Designing an antibody Fv against a YrhB domain-containing protein

The target is a YrhB domain-containing protein from Chromobacterium violaceum.

Target sequence: MKVEDALVMARDYIAKNIPPSSNGGRFVIVLDGIAEEDDGWFFPYQTEKFLETKDLQFSVVGNWPVFVSKDGRIGLRRFGAPFSPKLEE

Starting Fv, with heavy (H:) and light (L:) chains each numbered sequentially: VH: EVQLVESGGGLVRPGRSLRLSCTVSGFTVSSSDMSWVRQAPGKGLEWISFIMPGYPGGTKEYAASVKGRFTISRDDSKNIAYLQMNSLKTEDTAVYYCTRFDDFYDPGEDITKRYVWGQGTTVTVSS VL: DIQMTQSPSSLSASVGDRVTITCRTSQDVSNYLAWYQQKPGKAPKLLIFDASSLHTGVPSRFSGSGSGTVFTLTISSLQPEDFAAYYCQQLRRLPLTFGQGTRLEIK

Structure prediction before any mutation:
Amino acid sequence: MKVEDALVMARDYIAKNIPPSSNGGRFVIVLDGIAEEDDGWFFPYQTEKFLETKDLQFSVVGNWPVFVSKDGRIGLRRFGAPFSPKLEE
Amino acid sequence: EVQLVESGGGLVRPGRSLRLSCTVSGFTVSSSDMSWVRQAPGKGLEWISFIMPGYPGGTKEYAASVKGRFTISRDDSKNIAYLQMNSLKTEDTAVYYCTRFDDFYDPGEDITKRYVWGQGTTVTVSS
Amino acid sequence: DIQMTQSPSSLSASVGDRVTITCRTSQDVSNYLAWYQQKPGKAPKLLIFDASSLHTGVPSRFSGSGSGTVFTLTISSLQPEDFAAYYCQQLRRLPLTFGQGTRLEIK
């Protein structure tokens, strides 16, 4: 699997499974934050409104990135330590 | 209590690199926004970088004056924030502070853990 | 970027005077504004957060007011230890810009 294919999967996962923020609206992938591991890729995401306006009131934190494995599995995956125990997706 | 300690400053020639460290106690770096602010000799305060809590590839922001040359990061296991400064210029000469301003991540947190500043570390870029 | 303009840039005053420093922002920052005091060779210290809330341990002679685009810091009766530089900072939008500073000197 190539990262371009994984990106399409990650976008679809967000659209289907991550409801819009009440403040910041829909979530989009932070392309500059994509990270590769041996077994897949992390796709961090943030509200579109924050990325457009830089207004901190629209930002979301503690959300786990979408992970796409090279064998095609997908979900939210914590990297290292927990960011917030309240964020289940 | 809460303490931020900057280190890694020094005298370097233009075009060289330095890495600053901010060692934190009293709160968890991985759960906090962290910023770098600098102050050139006899000048005002300039915010230069910000990292949100979360995965290391998460949101990082930079002032235009340093974007593309400076990189903010953190090591959650050591509770340290970093500023990697590449392609240093004479106008980068300043005292560099690490700080935590607002906490959009835990609005009930004690104010004494926010708006906290380190003592600063001095970077001098000179021929 | 949100432009932050303090006035005056410098001020001479006597102990016991009432001092007012103004911070104007180029865009609405609601109440997301902080005031700092900085003495030579020291890191800034928070005085006021959220435009008008007094930080723990700050003397009651300091007060902040305003919202949106115009904010003031007031020292009701100037003390010898208040001669310092003062900065406002907005915390609404990145970059988290500071005012250029106000230097308060003894007359």

All structures and binding effects described here are computed, and only experiments could confirm them.

Variant 1. H:Y55P, compared with the starting template, is predicted to preserve affinity for the target. In CDR-H2, the tyrosine rests against a hydrophobic patch formed by target F42, P65 and F79, whereas proline only grazes target N63. Elsewhere, H:Y105 gains a hydrogen bond to target S59 and L:R93 loses one to the backbone of target T53. The aromatic packing appears either dispensable or offset by other changes. The swap is not carried forward.

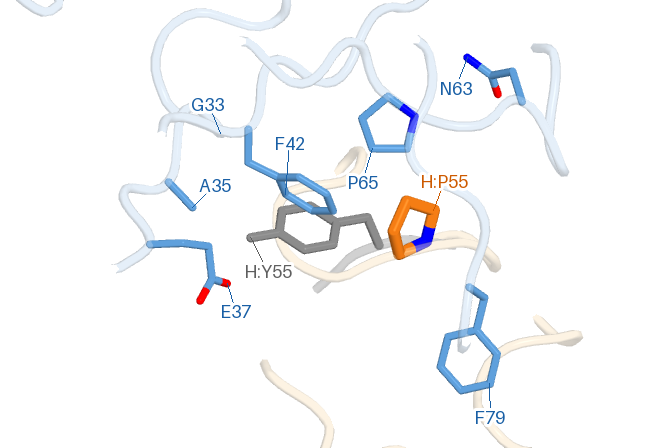
H:Y55P near target F42, N63, P65 and F79, with the old side chain in gray, the new one in orange and target residues in blue. These views use one predicted model apiece and draw its polar contacts as dashes; a bond that most other predictions lack is treated as absent in the text.

Variant 2. For H:F104Y, the predicted change in binding is essentially nil. Either ring at this CDR-H3 position lies against target L56, and the added hydroxyl finds no hydrogen-bond partner on the target. Contacts shift around target S59 and K54, but the conserved packing probably explains the neutral result. The template stays as it is.

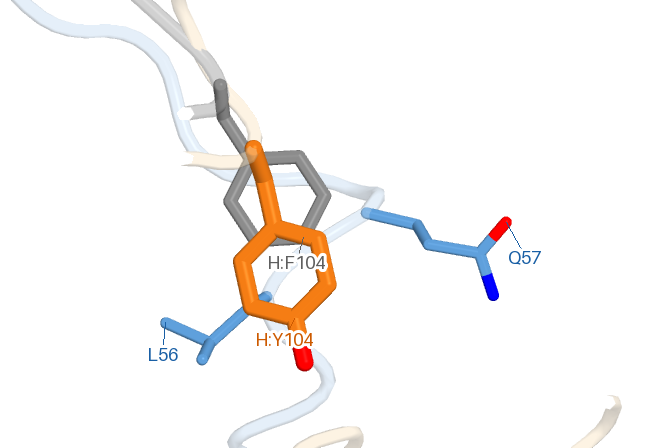
H:F104Y beside target L56 and Q57.

Variant 3. Following H:F50H/H:Y55F, the modelled complex shows roughly unchanged binding. H:F50, in CDR-H2, only brushes target L56, so little is given up when histidine makes no lasting contact. H:F55 keeps the tyrosine's contacts with target P65 and F79 and trades F42 for P44, suggesting that the hydroxyl is not needed on this nonpolar surface. Neither swap is kept.

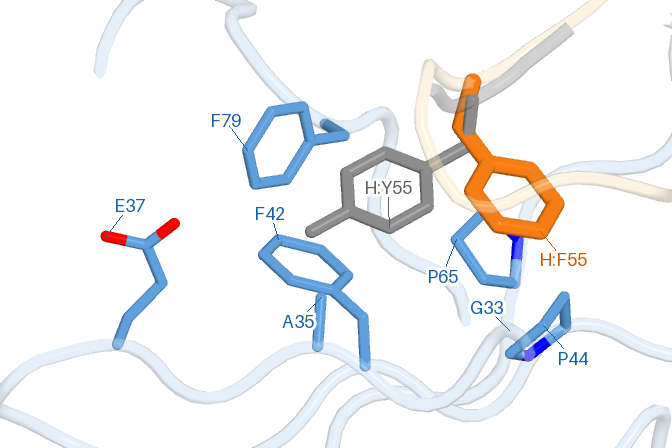
H:Y55F among target F42, P44, P65 and F79.

Variant 4. With H:T59Y installed, the Fv is expected to prove a far superior binder. The short CDR-H2 threonine reaches only target F50, while tyrosine spans target V30, F50 and L51. Its broad ring probably shields more of this hydrophobic cluster from water. Nearby, packing against target K54 passes from H:E61 to L:R93. This variant becomes the template.

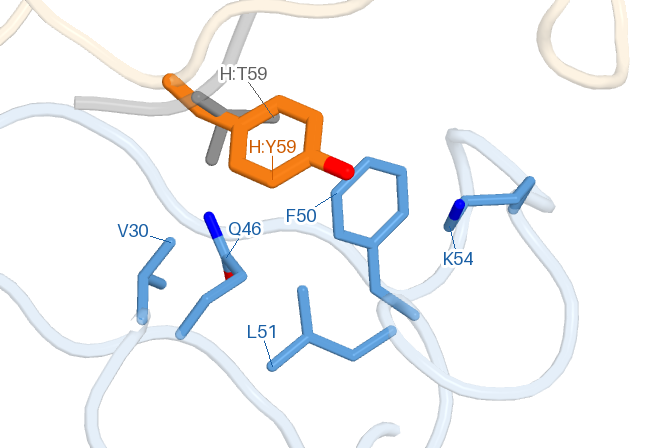
H:T59Y with target V30, F50, L51 and K54.

Variant 5. Should L:R93K be made, recognition of the target is predicted to continue much as before. The CDR-L3 arginine forms a salt bridge with target D55 and a hydrogen bond to the backbone of target T53. Lysine loses both but still lies against target K54 and D55. Those polar bonds may be worth little on balance, as is common where water competes for the same groups. The template keeps arginine.

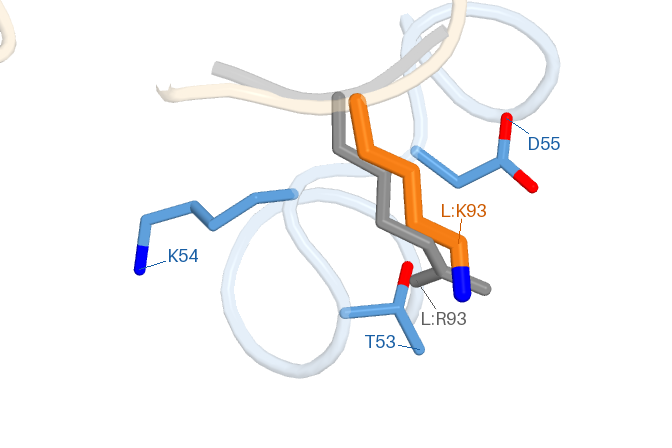
L:R93K beside target T53, K54 and D55.

Variant 6. For H:P56Y/H:Y59T, the computed result is much weaker binding. In CDR-H2, H:P56 contacts target A35, F42, P44 and P65, and its replacement meets P44, P65 and F79, while neighboring H:Y55 leaves target P65 and F79 for G62. The restored H:T59 gives up target V30 and L51 and scarcely reaches F50. Undoing the gain of variant 4 is the likely main cost, although this pair alone cannot separate the two effects. Both swaps are discarded.

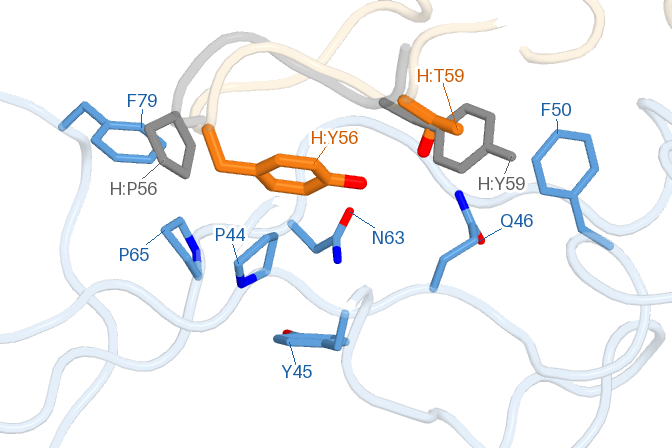
H:P56Y/H:Y59T with target P44, F50, P65 and F79.

Variant 7. H:P53A, compared with the template, is predicted to reduce affinity. This CDR-H2 proline sits against target V61, which alanine only skims, and a new contact between H:Y55 and target P44 does not make up the difference. The proline ring may provide both a close fit and a useful restraint on the loop's backbone. It stays in the template.

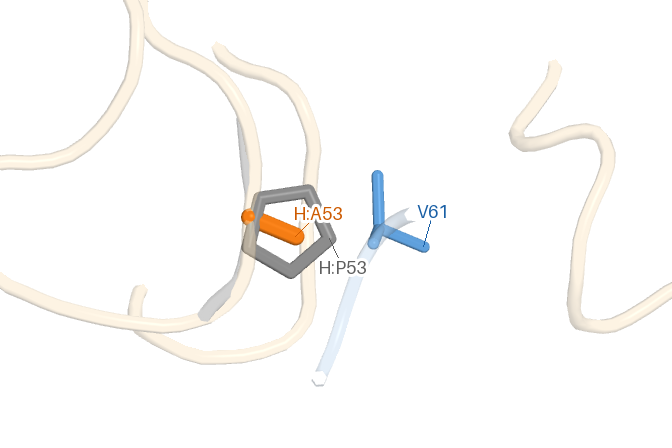
H:P53A next to target V61.

Variant 8. For H:P56Y/L:Y32T, the predicted change in binding is negligible. H:Y56 retains target A35 and F42, exchanges P44 and P65 for E37 and F79, and hydrogen-bonds to E37. In CDR-L1, threonine loses the contact that L:Y32 makes with target Q57. The swaps may each be neutral or may cancel, and neither is adopted. Tolerance of H:Y56 here supports the view that variant 6 suffers mainly from losing H:Y59.

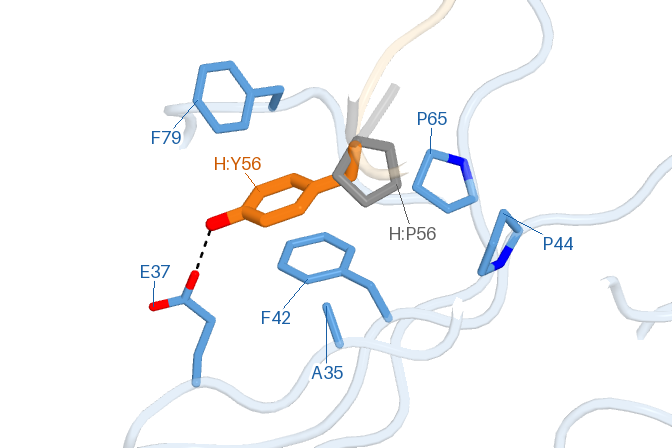
H:P56Y among target A35, E37, F42 and F79.

Variant 9. Following H:P53F/H:Y55K, the modelled complex shows impaired binding. Phenylalanine keeps the proline's contact with target V61 and adds G62, while lysine abandons the tyrosine's partners, target P65 and F79, for W64. Removing the proline's restraint or putting a charge near nonpolar residues could each be costly, and the pair does not distinguish them. The template is unchanged.

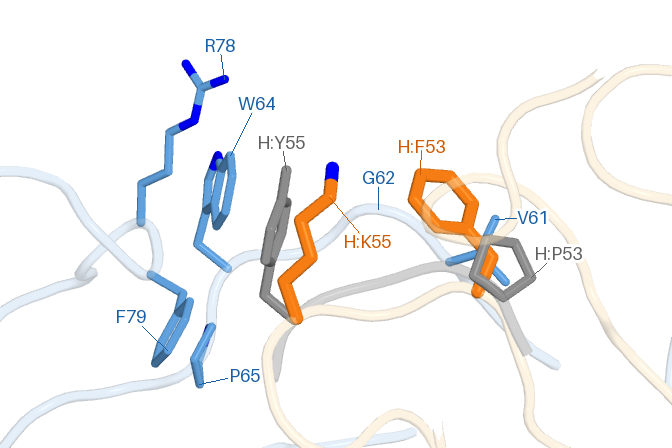
H:P53F/H:Y55K with target V61, G62, W64, P65 and F79.

Variant 10. With H:P53W installed, the Fv is expected to be an inferior binder. Tryptophan touches target G62 as well as the proline's partner V61, and H:Y55 shifts from target F79 to P44. Every variant that replaces H:P53, whether with a small residue or a large one, has now fared worse. This suggests that proline's shape and backbone geometry matter more than added contact area, and proline is retained.

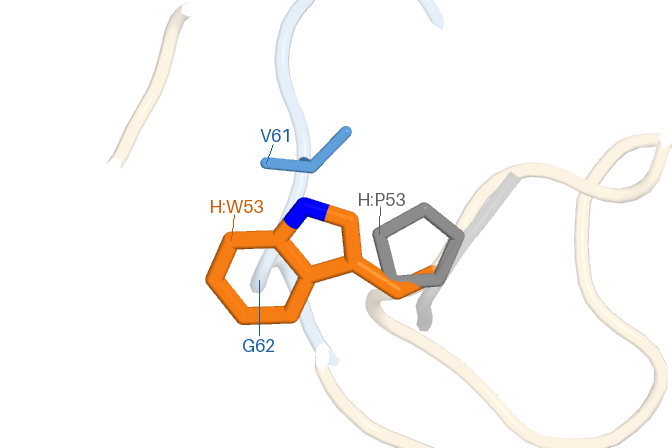
H:P53W beside target V61 and G62.

Variant 11. Should H:Y55H be made, predicted recognition remains about the same. The smaller, more polar ring holds on to target P65 but no longer reaches F79. Together with variants 1 and 3, this suggests that the interface depends little on tyrosine at this position. The swap is not taken up.

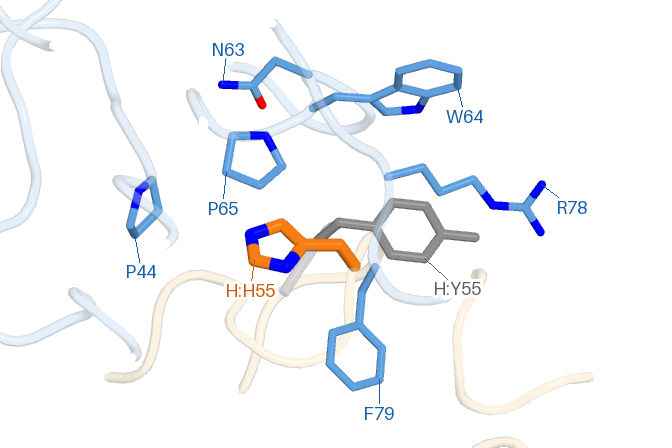
H:Y55H near target W64, P65 and F79.

Variant 12. For H:D103Y/H:F104H, the computed result is tighter binding. In CDR-H3, H:D103 has no stable contact with the target, whereas tyrosine lies against target L56 and Q57 and hydrogen-bonds to the Q57 backbone. Histidine gives up the phenylalanine's contact with target L56, hydrogen-bonds to S59 and meets V61, which H:Y105 releases. The two rings seem to share the surface, combining nonpolar packing with polar bonds, so neither can be credited alone. Both enter the template.

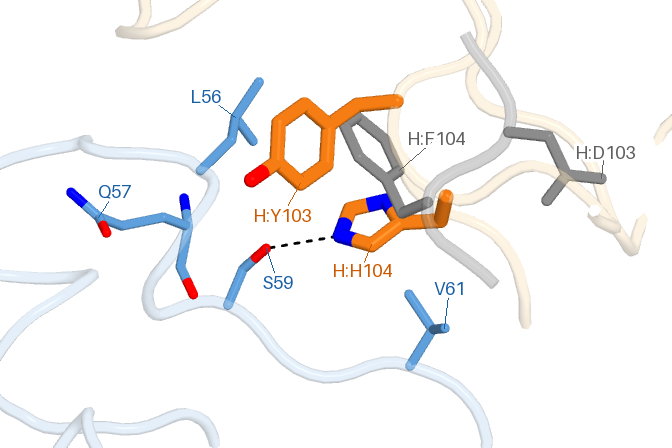
H:D103Y/H:F104H with target L56, Q57, S59 and V61.

Variant 13. H:G58P, compared with the new template, is predicted to enhance affinity. Neither residue makes a steady contact with the target, and the only other change is that H:M52 loses its contact with target S59, so the contacts do not explain the gain. One possibility is that replacing flexible glycine with proline holds CDR-H2 nearer its bound shape. The swap is carried forward.

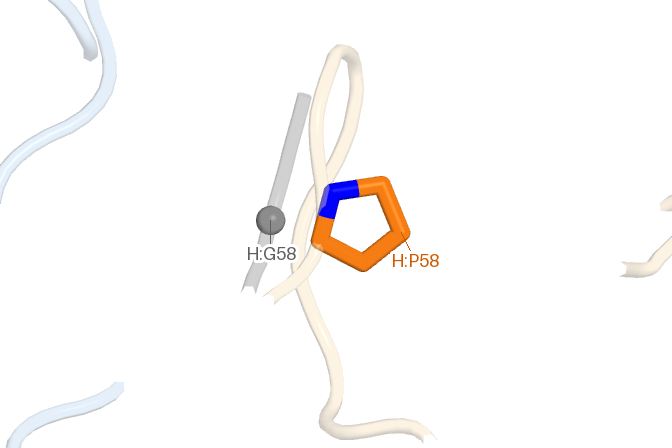
H:G58P, with no target residue near enough to be drawn.

Variant 14. For L:R93K, now made on the updated template, the predicted change in binding is again negligible. Lysine preserves the packing against target K54 and D55 and loses the salt bridge to D55. The repeat strengthens the inference that this particular ion pair contributes little. Arginine remains.

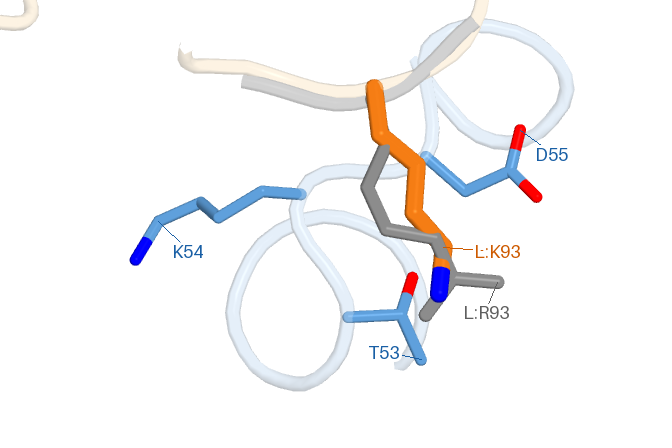
L:R93K alongside target T53, K54 and D55.

Variant 15. Following L:H55F, the modelled complex shows essentially unchanged binding. Neither histidine nor phenylalanine at this CDR-L2 position engages the target, so the more hydrophobic ring presumably has no target surface to cover. The template keeps histidine.

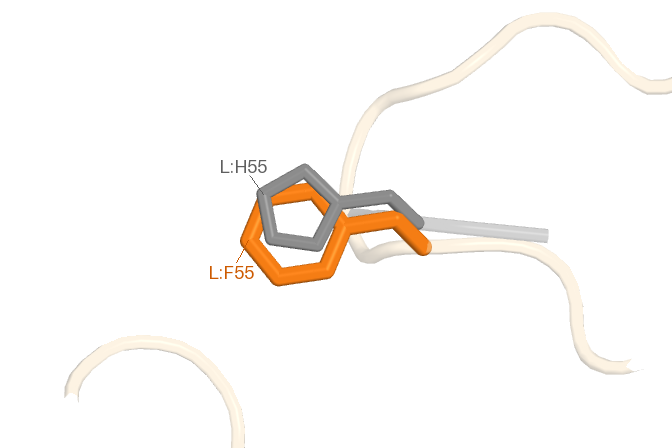
L:H55F, with no target residue within drawing distance.

Variant 16. With H:G57W installed, the Fv is expected to prove a poorer binder. The CDR-H2 glycine lightly touches target G33 and P44, and tryptophan packs against both, while adjacent H:P56 trades target A35 for P65. The added packing alone does not account for the decline. The bulky ring may displace the loop, or the backbone may need a conformation that favors glycine. The swap is dropped.

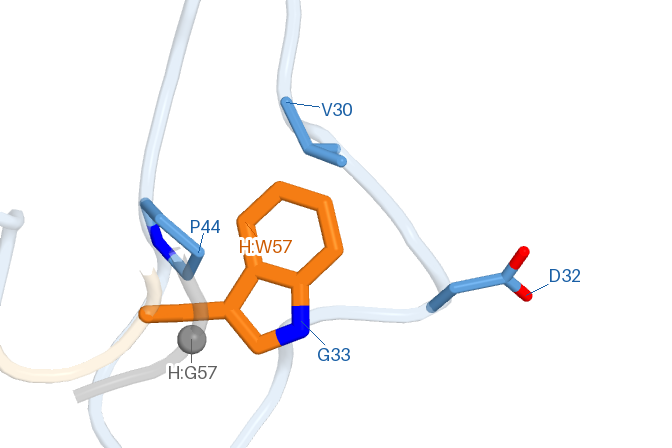
H:G57W near target V30, D32, G33 and P44.

The best design overall is variant 13, which carries H:G58P/H:T59Y/H:D103Y/H:F104H and the original light chain. It is predicted to bind far better than the starting Fv, and its interface is modelled with confidence.

Final sequence: VH: EVQLVESGGGLVRPGRSLRLSCTVSGFTVSSSDMSWVRQAPGKGLEWISFIMPGYPGPYKEYAASVKGRFTISRDDSKNIAYLQMNSLKTEDTAVYYCTRFDYHYDPGEDITKRYVWGQGTTVTVSS VL: DIQMTQSPSSLSASVGDRVTITCRTSQDVSNYLAWYQQKPGKAPKLLIFDASSLHTGVPSRFSGSGSGTVFTLTISSLQPEDFAAYYCQQLRRLPLTFGQGTRLEIK

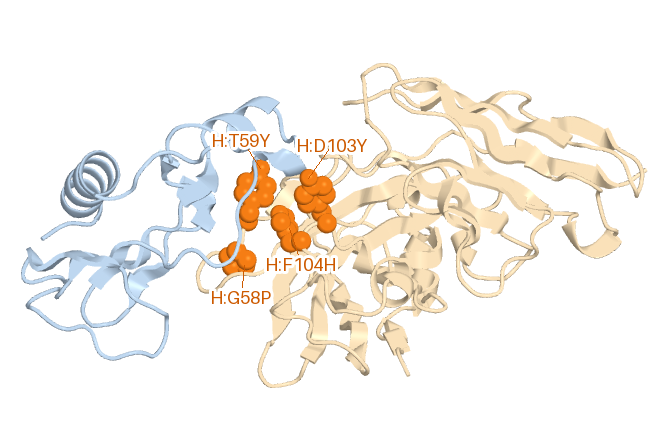
The whole final complex, with the target in pale blue, the binder in pale orange and side chains that differ from the start as orange spheres.

Against this target, the predictions most strongly favor a large aromatic side chain, H:Y59, over the hydrophobic cluster of target V30, F50 and L51. They also favor a pair of hydrogen-bonding rings, H:Y103 and H:H104, along target L56, Q57, S59 and V61. In CDR-H2 they prefer compact H:P53 against target V61, together with H:G57 and H:P58, plausibly because these shape the loop. L:R92 and L:L94 form backbone hydrogen bonds with target L56 and K54, respectively, and H:E61 and L:R92 pair with the charges of target K54 and D55, although no variant tests these binder positions.

The predictions tolerate several residues in place of H:Y55, and lysine in place of L:R93, without rewarding them. They disfavor shrinking H:Y59 back to threonine, replacing H:P53, or putting tryptophan at H:G57, even where a larger side chain touches more of the target.